# Reading mutations in a minibinder for a winged helix-turn-helix protein

The target, a winged helix-turn-helix domain-containing protein from Bacteroidota: METIRIDSDAGIIWQVINDNKDIKITDLKKQTKMEIKNIYLALGWLARENKVLFSERENELAISLIQ

The starting binder, 94 residues long: QELLAAALAEAKSEAFVVVFLSFLLSGDSDKQYNTFVNAVKEFIEDPEDAEEIAKSFKALKKGEKTEKDKKRLKKLFKKNNFDPLIFFIDSIQQ

Backbone model:
């Protein structure tokens, strides 16, 4: 059941990143209203699948998609 | 069952890397450190281990006494079933 939740959350996170091209993790939290733990797990799931890139923006972690 | 468990363990390790990267890129305030400590506690059930992991990683972020802190982190990651993060720790200064 945990993997079903993480996979579902990853889809939501992926779509929000796609719509914003590049997004800070704090803005991702604001837009999705997800618990931060679930955001980390969703990002970890996407990272394991090589779907995301991490960068710095304004002294914060930012995420974009591997195209 | 075993393939799914491995996928979950890998995802959790990657999530923990995201936590570490977020802290590495943050400022040096007590608030940012406390946020980091709370995030580590989401992945480490033993709160004393979680606090020690966070403290040791903060020392690495500052570039101080890195070899001792790396050894402590590797021991704690192995104890808490995050063995893949041992390799991440070796890559931090690169």
């Amino acid at each position: 059941m945990e993997t079903i939740r993480i996979d579902s959350d990853a889809g939501i996170i992926w779509q929000v990143i796609n719509d914003n091209k590049d997004i800070k993790i704090t803005d991702l939290k604001k837009q999705t209203k997800m618990e931060i733990k679930n955001i980390y797990l969703a990002l970890g799931w996407l990272a394991r699948e090589n779907k995301v890139l991490f960068s710095e923006r304004e002294n914060e972690l930012a995420i974009s998609l591997i195209q | 069952q075993e393939l799914l468990a491995a996928a979950l363990a890998e995802a959790k390790s990657e999530a923990f890397v995201v936590v570490f990267l977020s802290f590495l890129l943050s400022g040096d305030s007590d608030k940012q450190y406390n946020t980091f400590v709370n995030a580590v506690k989401e992945f480490i059930e033993d709160p004393e281990d979680a606090e020690e992991i966070a403290k040791s990683f903060k020392a690495l972020k500052k570039g101080e006494k890195t070899e001792k802190d790396k050894k402590r982190l590797k021991k704690l990651f192995k104890k808490n079933n995050f063995d893949p993060l041992i390799f991440f720790i070796d890559s931090i200064q690169q």

The site centres on a target helix bearing K37, Y40, L41, L43, G44, W45, A47 and R48. It extends to E2 and T3 near the N-terminus, and to F54, E56, E60 and L61 in the strands and their surroundings. The binder's first helix lies along this surface, and its second helix meets the target's K37 and Y40.

Nothing here is measured in a lab: every structure and every outcome is a computed prediction. All mutations are in the binder. Each variant is built from and compared with the reference, meaning the best design so far, initially the starting binder.

## 1. K12H+E42R

What is the call on K12H+E42R: keep, cut or indifferent? Cut; predicted binding worsens sharply.

In the reference, K12 on the first helix forms a salt bridge with the target's E2, and E42 on the second rests against the target's K37. Histidine is shorter than lysine and mostly uncharged, while arginine would bring a positive charge beside K37. Either could hurt, but the variant cannot be placed reliably on the target, so its contacts are unknown.

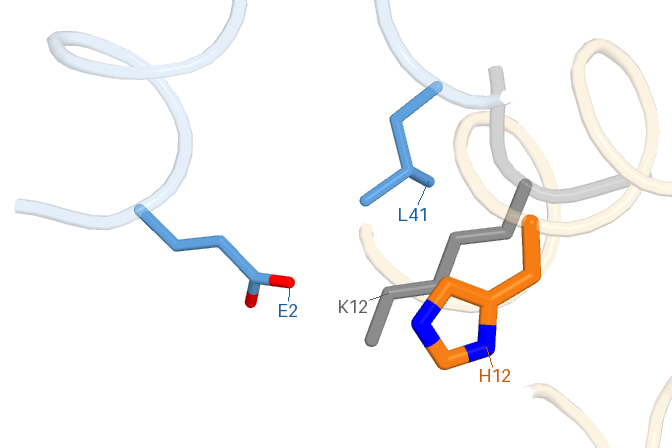
K12H with the variant laid onto the earlier design's pose, showing the old side chain in gray, the new one in orange and the target's E2 and L41 in blue. These views use one predicted model apiece and draw its polar contacts as dashes; only those that persist from model to model count as bonds in the text.

## 2. L8I+L21I

Is predicted binding diminished in the L8I+L21I variant? Yes, greatly.

Both positions lie on the first helix, where L8 touches the target's E2 and T3, and L21 only grazes its L61. No dependable binding arrangement emerges for the variant. Isoleucine branches closer to the backbone than leucine and suits helices less well, which may matter at either position.

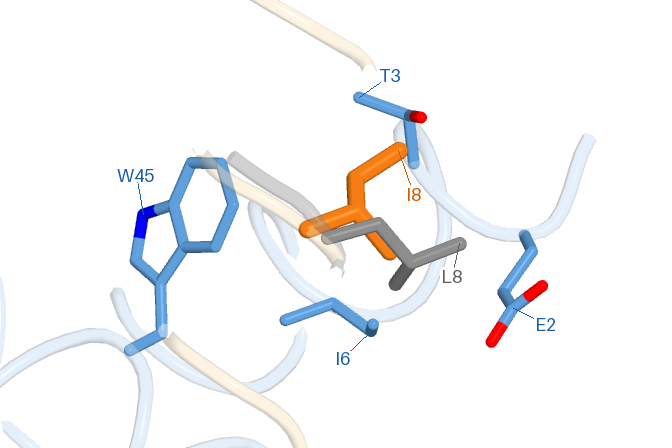
L8I near the target's E2, T3, I6 and W45.

## 3. S22A+E42T

What's the verdict on S22A+E42T? Unfavourable, with much weaker predicted binding.

A22 still meets the target's L61, T42 still meets its K37, and the binder's E10 even gains a salt bridge with the target's R48. These contacts do not explain the drop. Losing the serine hydroxyl or the glutamate charge could contribute.

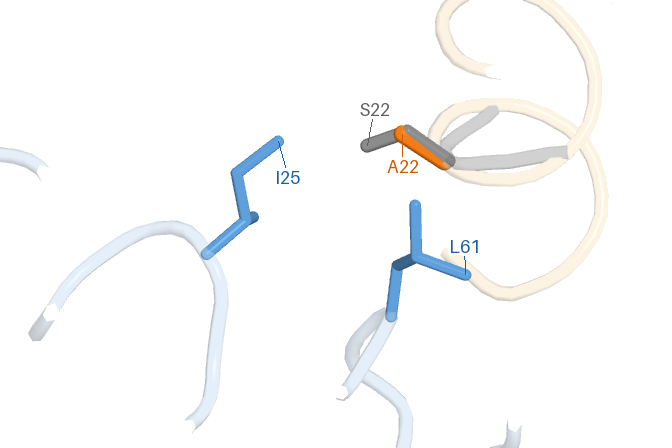
S22A beside the target's I25 and L61.

## 4. E42S

Relative to the reference, would E42S be expected to raise or lower binding? Lower it, most likely.

Serine stays in contact with the target's K37, but it is short and neutral. This single mutation suggests that glutamate's reach, its negative charge or both are useful next to that lysine.

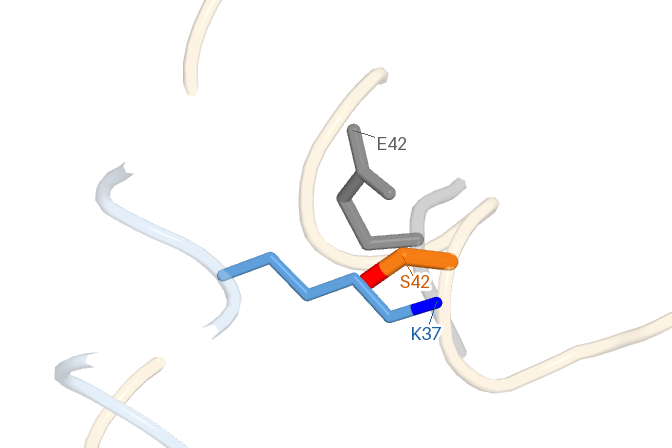
E42S beside the target's K37.

## 5. L21Y+E42D

What's the binding verdict on L21Y+E42D? Unfavourable: the prediction is far weaker binding.

Tyrosine adds a bulky ring where L21 brushes the target's L61. Aspartate keeps the charge facing the target's K37 but shortens its reach. Crowding and lost reach are both plausible causes, and with the variant's placement uncertain, neither can be singled out.

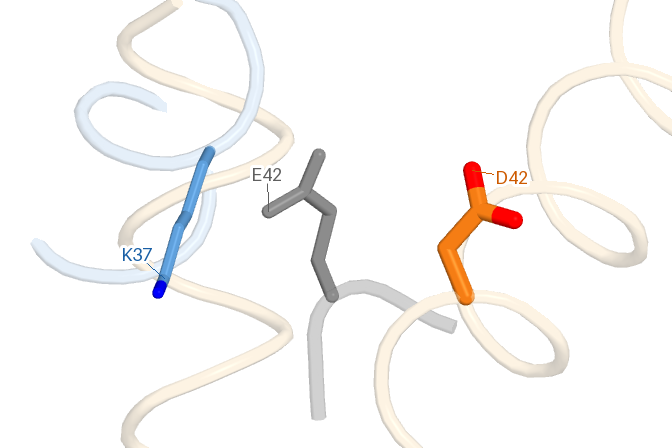
E42D near the target's K37, with the variant laid onto the earlier design's pose.

## 6. V18I+A39I

Does V18I+A39I make the binder stick better to the target? Yes, it improves predicted binding, and this variant becomes the reference.

I18 keeps valine's contacts with the target's Y40, L43 and F54 while adding a carbon. On the second helix, I39 touches the target's Y40, as alanine did, and also reaches its I36. The binder's S22 trades contact with the target's L61 for a hydrogen bond to Y40, while the binder's F43 loses touch with that tyrosine. Fuller hydrophobic packing around Y40 is a likely explanation, though the two mutations share the credit.

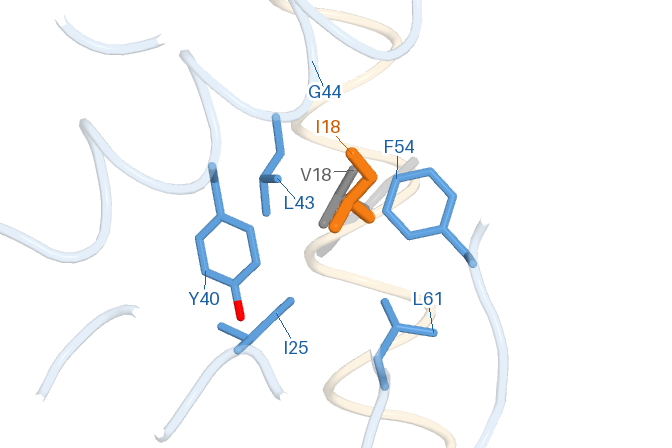
V18I among the target's I25, Y40, L43, G44, F54 and L61.

## 7. I39K+E42D

Keep, cut or indifferent for I39K+E42D? Cut; modelled binding falls steeply.

K39 makes a hydrogen bond to the target's Y40 but gives up isoleucine's contact with its I36, and the binder's S22 loses its own hydrogen bond to Y40. D42 still touches the target's K37, without the salt bridge that E42 forms in the current reference. One new polar contact apparently cannot repay these combined losses.

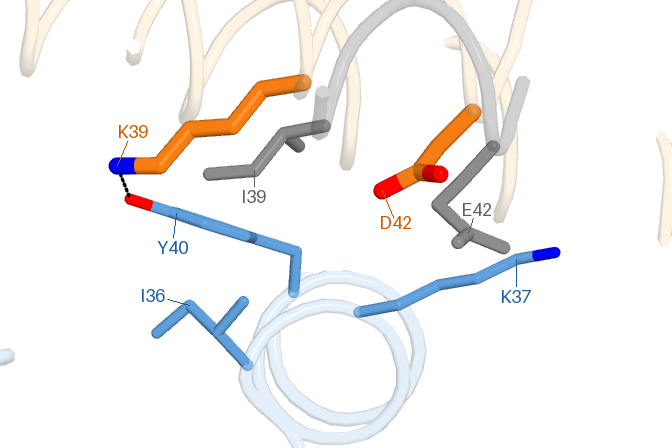
I39K+E42D beside the target's I36, K37 and Y40.

## 8. E14Q+L25F

Is binding expected to diminish with E14Q+L25F? No, it stays about the same, and the reference stands.

On the first helix, Q14 lies against the target's G44 just as glutamate does. F25 retains leucine's contacts with the target's E56, E60 and L61 and adds S55, while the binder's S22 regains L61. The extra contact brings no net benefit, though the two mutations could be offsetting each other.

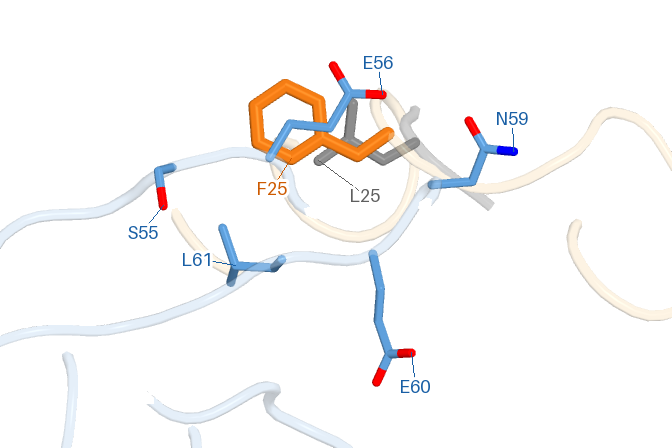
L25F near the target's S55, E56, N59, E60 and L61.

## 9. E10D

What's the verdict on E10D? Unfavourable, with weaker binding predicted.

Both acids touch the target's R48 from the first helix, so the contacts alone do not explain the difference. Aspartate is one carbon shorter and a poorer helix former, so it may present its charge less well to the arginine or unsettle the helix.

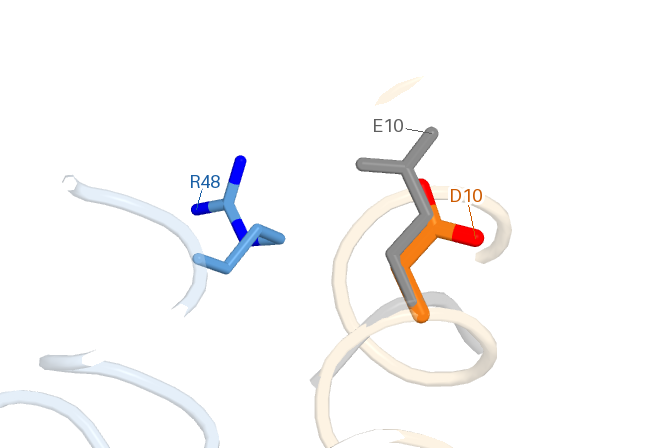
E10D beside the target's R48.

## 10. L25A

Would L25A be expected to raise or lower binding relative to the reference? Raise it, most likely, so the mutation is carried forward.

Alanine keeps the contacts with the target's E56 and E60 but lets go of L61, which the binder's S22 now touches. A large hydrophobic side chain seems unnecessary at this acidic edge, consistent with the lack of gain in the variant carrying phenylalanine. A small one may let the helix settle more comfortably.

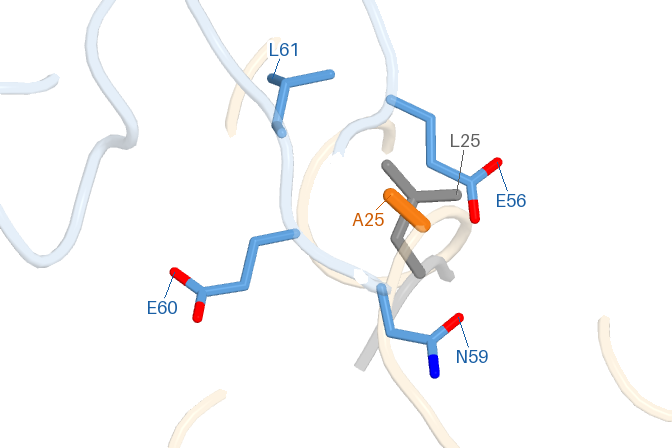
L25A near the target's E56, N59, E60 and L61.

## 11. E14N+E67K

What's the binding verdict on E14N+E67K? Unfavourable: computed binding is weaker.

N14 keeps the contact with the target's G44, adds a hydrogen bond to its backbone and reaches A47. The binder's A7 also picks up the target's R48. Position 67, on the fourth helix, has no lasting target contact in either form. The added contacts leave the loss unexplained; asparagine's poor fit in helices or the charge reversal at 67 could be responsible.

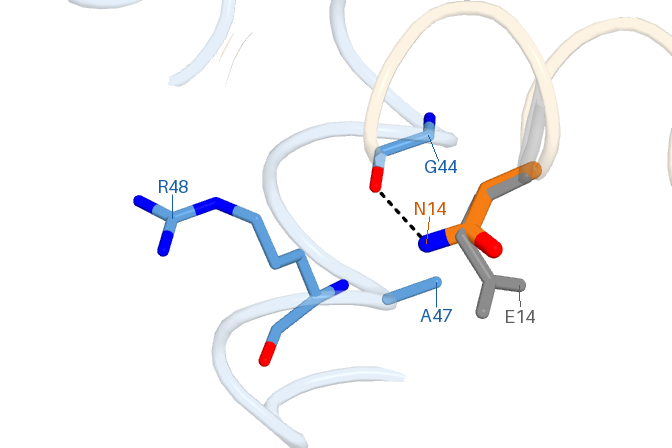
E14N beside the target's G44, A47 and R48.

## 12. E14M

Does E14M help the binder stick to the target? No, it makes predicted binding worse.

Methionine touches the target's G44 and adds A47, while the binder's S22 loses its packing against the target's Y40. A long polar side chain may suit position 14 best. That would fit the tolerated variant with glutamine and the weaker one with asparagine, although each carries a second mutation.

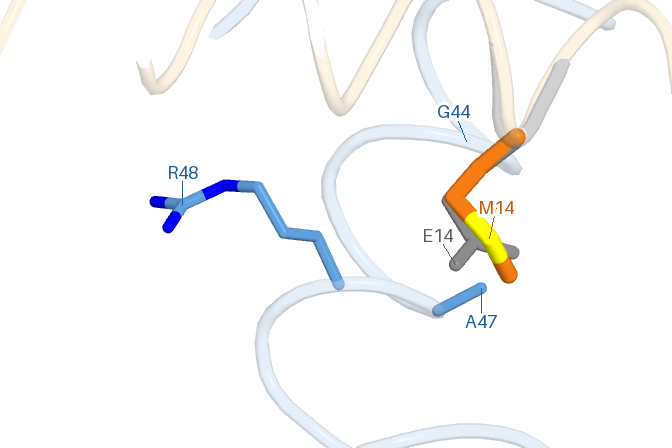
E14M beside the target's G44, A47 and R48.

## 13. A11D

What is the call on A11D? Cut; predicted binding is far worse.

A11 sits on the first helix against the target's W45. Aspartate would press a charge against that aromatic ring, probably giving up surrounding water at considerable cost. This is an inference from the reference, since the variant yields no trustworthy model of the complex.

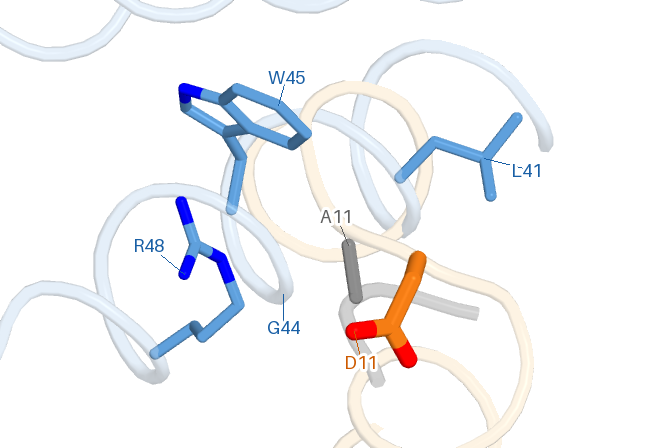
A11D near the target's L41, G44, W45 and R48, with the variant laid onto the earlier design's pose.

## 14. Q1N+K58R

Is predicted binding diminished by Q1N+K58R? No; it is enhanced, and the variant takes over as the reference.

Neither position 1, at the binder's N-terminus, nor position 58, on its third helix, holds a consistent contact with the target before or after. The binder's A25 gains contact with the target's L61. The effect may be indirect, but the contacts do not reveal how it arises or which mutation causes it.

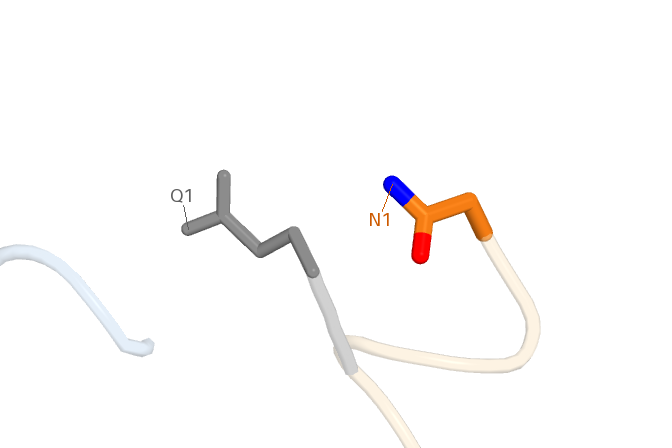
Q1N with the old binder laid onto the new pose and no target residue close enough to draw.

## 15. I18H

What's the verdict on I18H? Strongly unfavourable, with much weaker predicted binding.

I18 nestles against the target's Y40, L43 and F54, a patch that accepts both valine and isoleucine. Histidine brings a flat, polar ring that probably fits poorly and leaves its nitrogens short of hydrogen-bond partners. The variant has no convincing docked arrangement in which to check this.

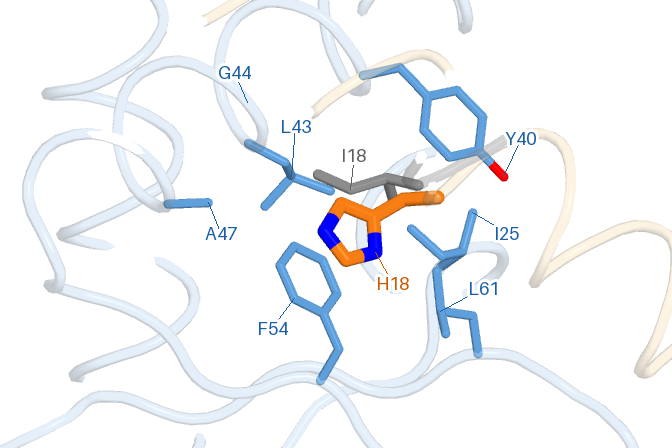
I18H among the target's I25, Y40, L43, G44, A47, F54 and L61.

## 16. N34K

Relative to the reference, should N34K raise or lower binding? Neither; predicted binding is essentially unchanged, and the mutation is not kept.

Position 34 is on the second helix, but neither asparagine nor lysine engages the target steadily. The added charge presumably faces solvent.

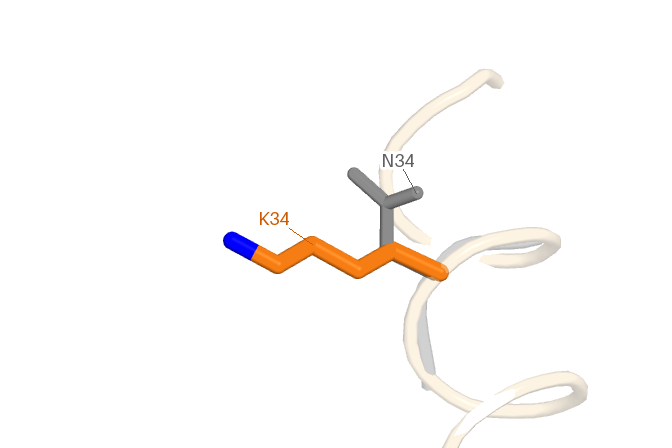
N34K, with no target residue close enough to draw.

## 17. D30E+T35K

What's the binding verdict on D30E+T35K? Unfavourable: weaker binding is expected.

Both positions are on the second helix and make no sustained target contact before or after, so the contacts offer no explanation. The mutations might disturb the helix that presents the binder's I39 and E42.

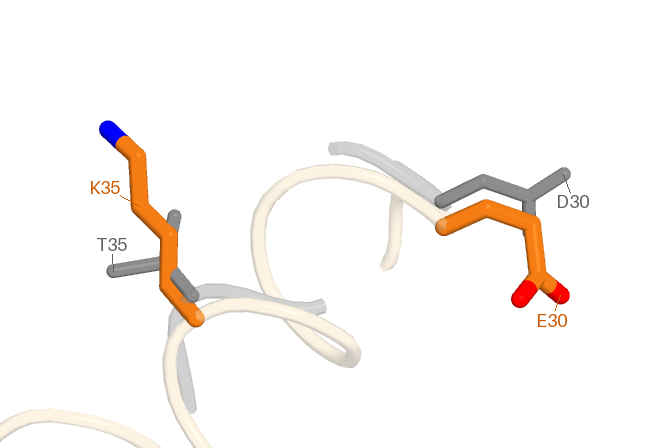
D30E+T35K, with no target residue close enough to draw.

## 18. A11V

Does A11V make the binder stick better? No, predicted binding stays roughly where it is, so alanine remains.

Valine keeps the contact with the target's W45 and adds I6, while the binder's A7 loses W45. The gain and loss may cancel. Taken with A11D, this suggests that position 11 accepts a little more nonpolar bulk but not a negative charge.

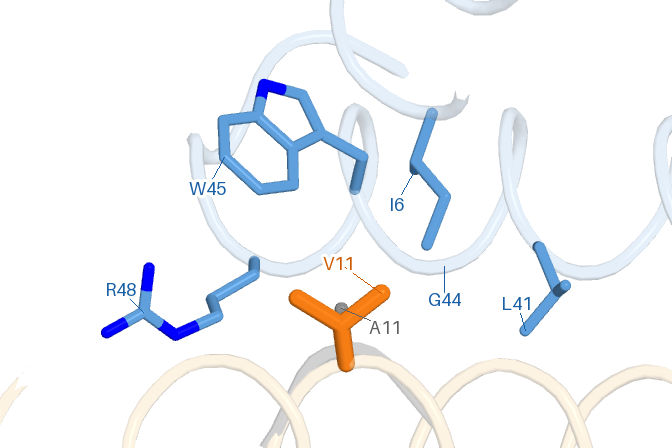
A11V among the target's I6, L41, G44, W45 and R48.

## What this target wants from a binder

The best design is the variant from trial 14, which carries Q1N+V18I+L25A+A39I+K58R. It is predicted to bind far better than the start, with a confidently modelled interface.

Its sequence: NELLAAALAEAKSEAFVIVFLSFLASGDSDKQYNTFVNIVKEFIEDPEDAEEIAKSFRALKKGEKTEKDKKRLKKLFKKNNFDPLIFFIDSIQQ

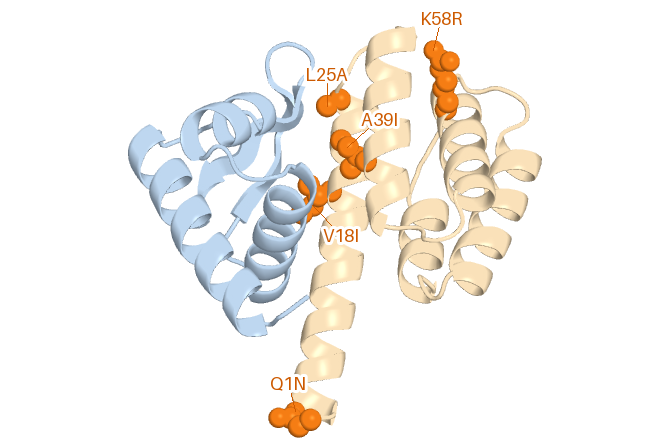
The whole final complex, with the target in pale blue, the binder in pale orange and the side chains that differ from the start as orange spheres.

The predictions favour a nonpolar core built around the target's Y40. The binder's A15, I18, V19 and I39 surround that ring, and its S22 supplies a hydrogen bond. I18 also reaches the target's L43 and F54, and I39 reaches its I36, although these two isoleucines are only introduced together. Against the target's W45, binder position 11 does well with a small nonpolar residue, either alanine or valine.

Around the core, the predictions favour glutamate at binder position 10, facing the target's R48, and at 42, facing its K37. Position 14, over the target's G44, appears to suit glutamate and perhaps glutamine. Alanine is preferred to leucine at 25, beside the target's E56 and E60. The binder's L8, K12, L21 and S22 are sensible to retain, though they are only changed in pairs with other positions.

The predictions argue against charged or polar replacements at binder positions 11 and 18, against shortening the glutamates at 10 and 42, and probably against lysine at 39. Extra contacts alone do not ensure a better predicted result, and mutations away from the interface can shift it in either direction.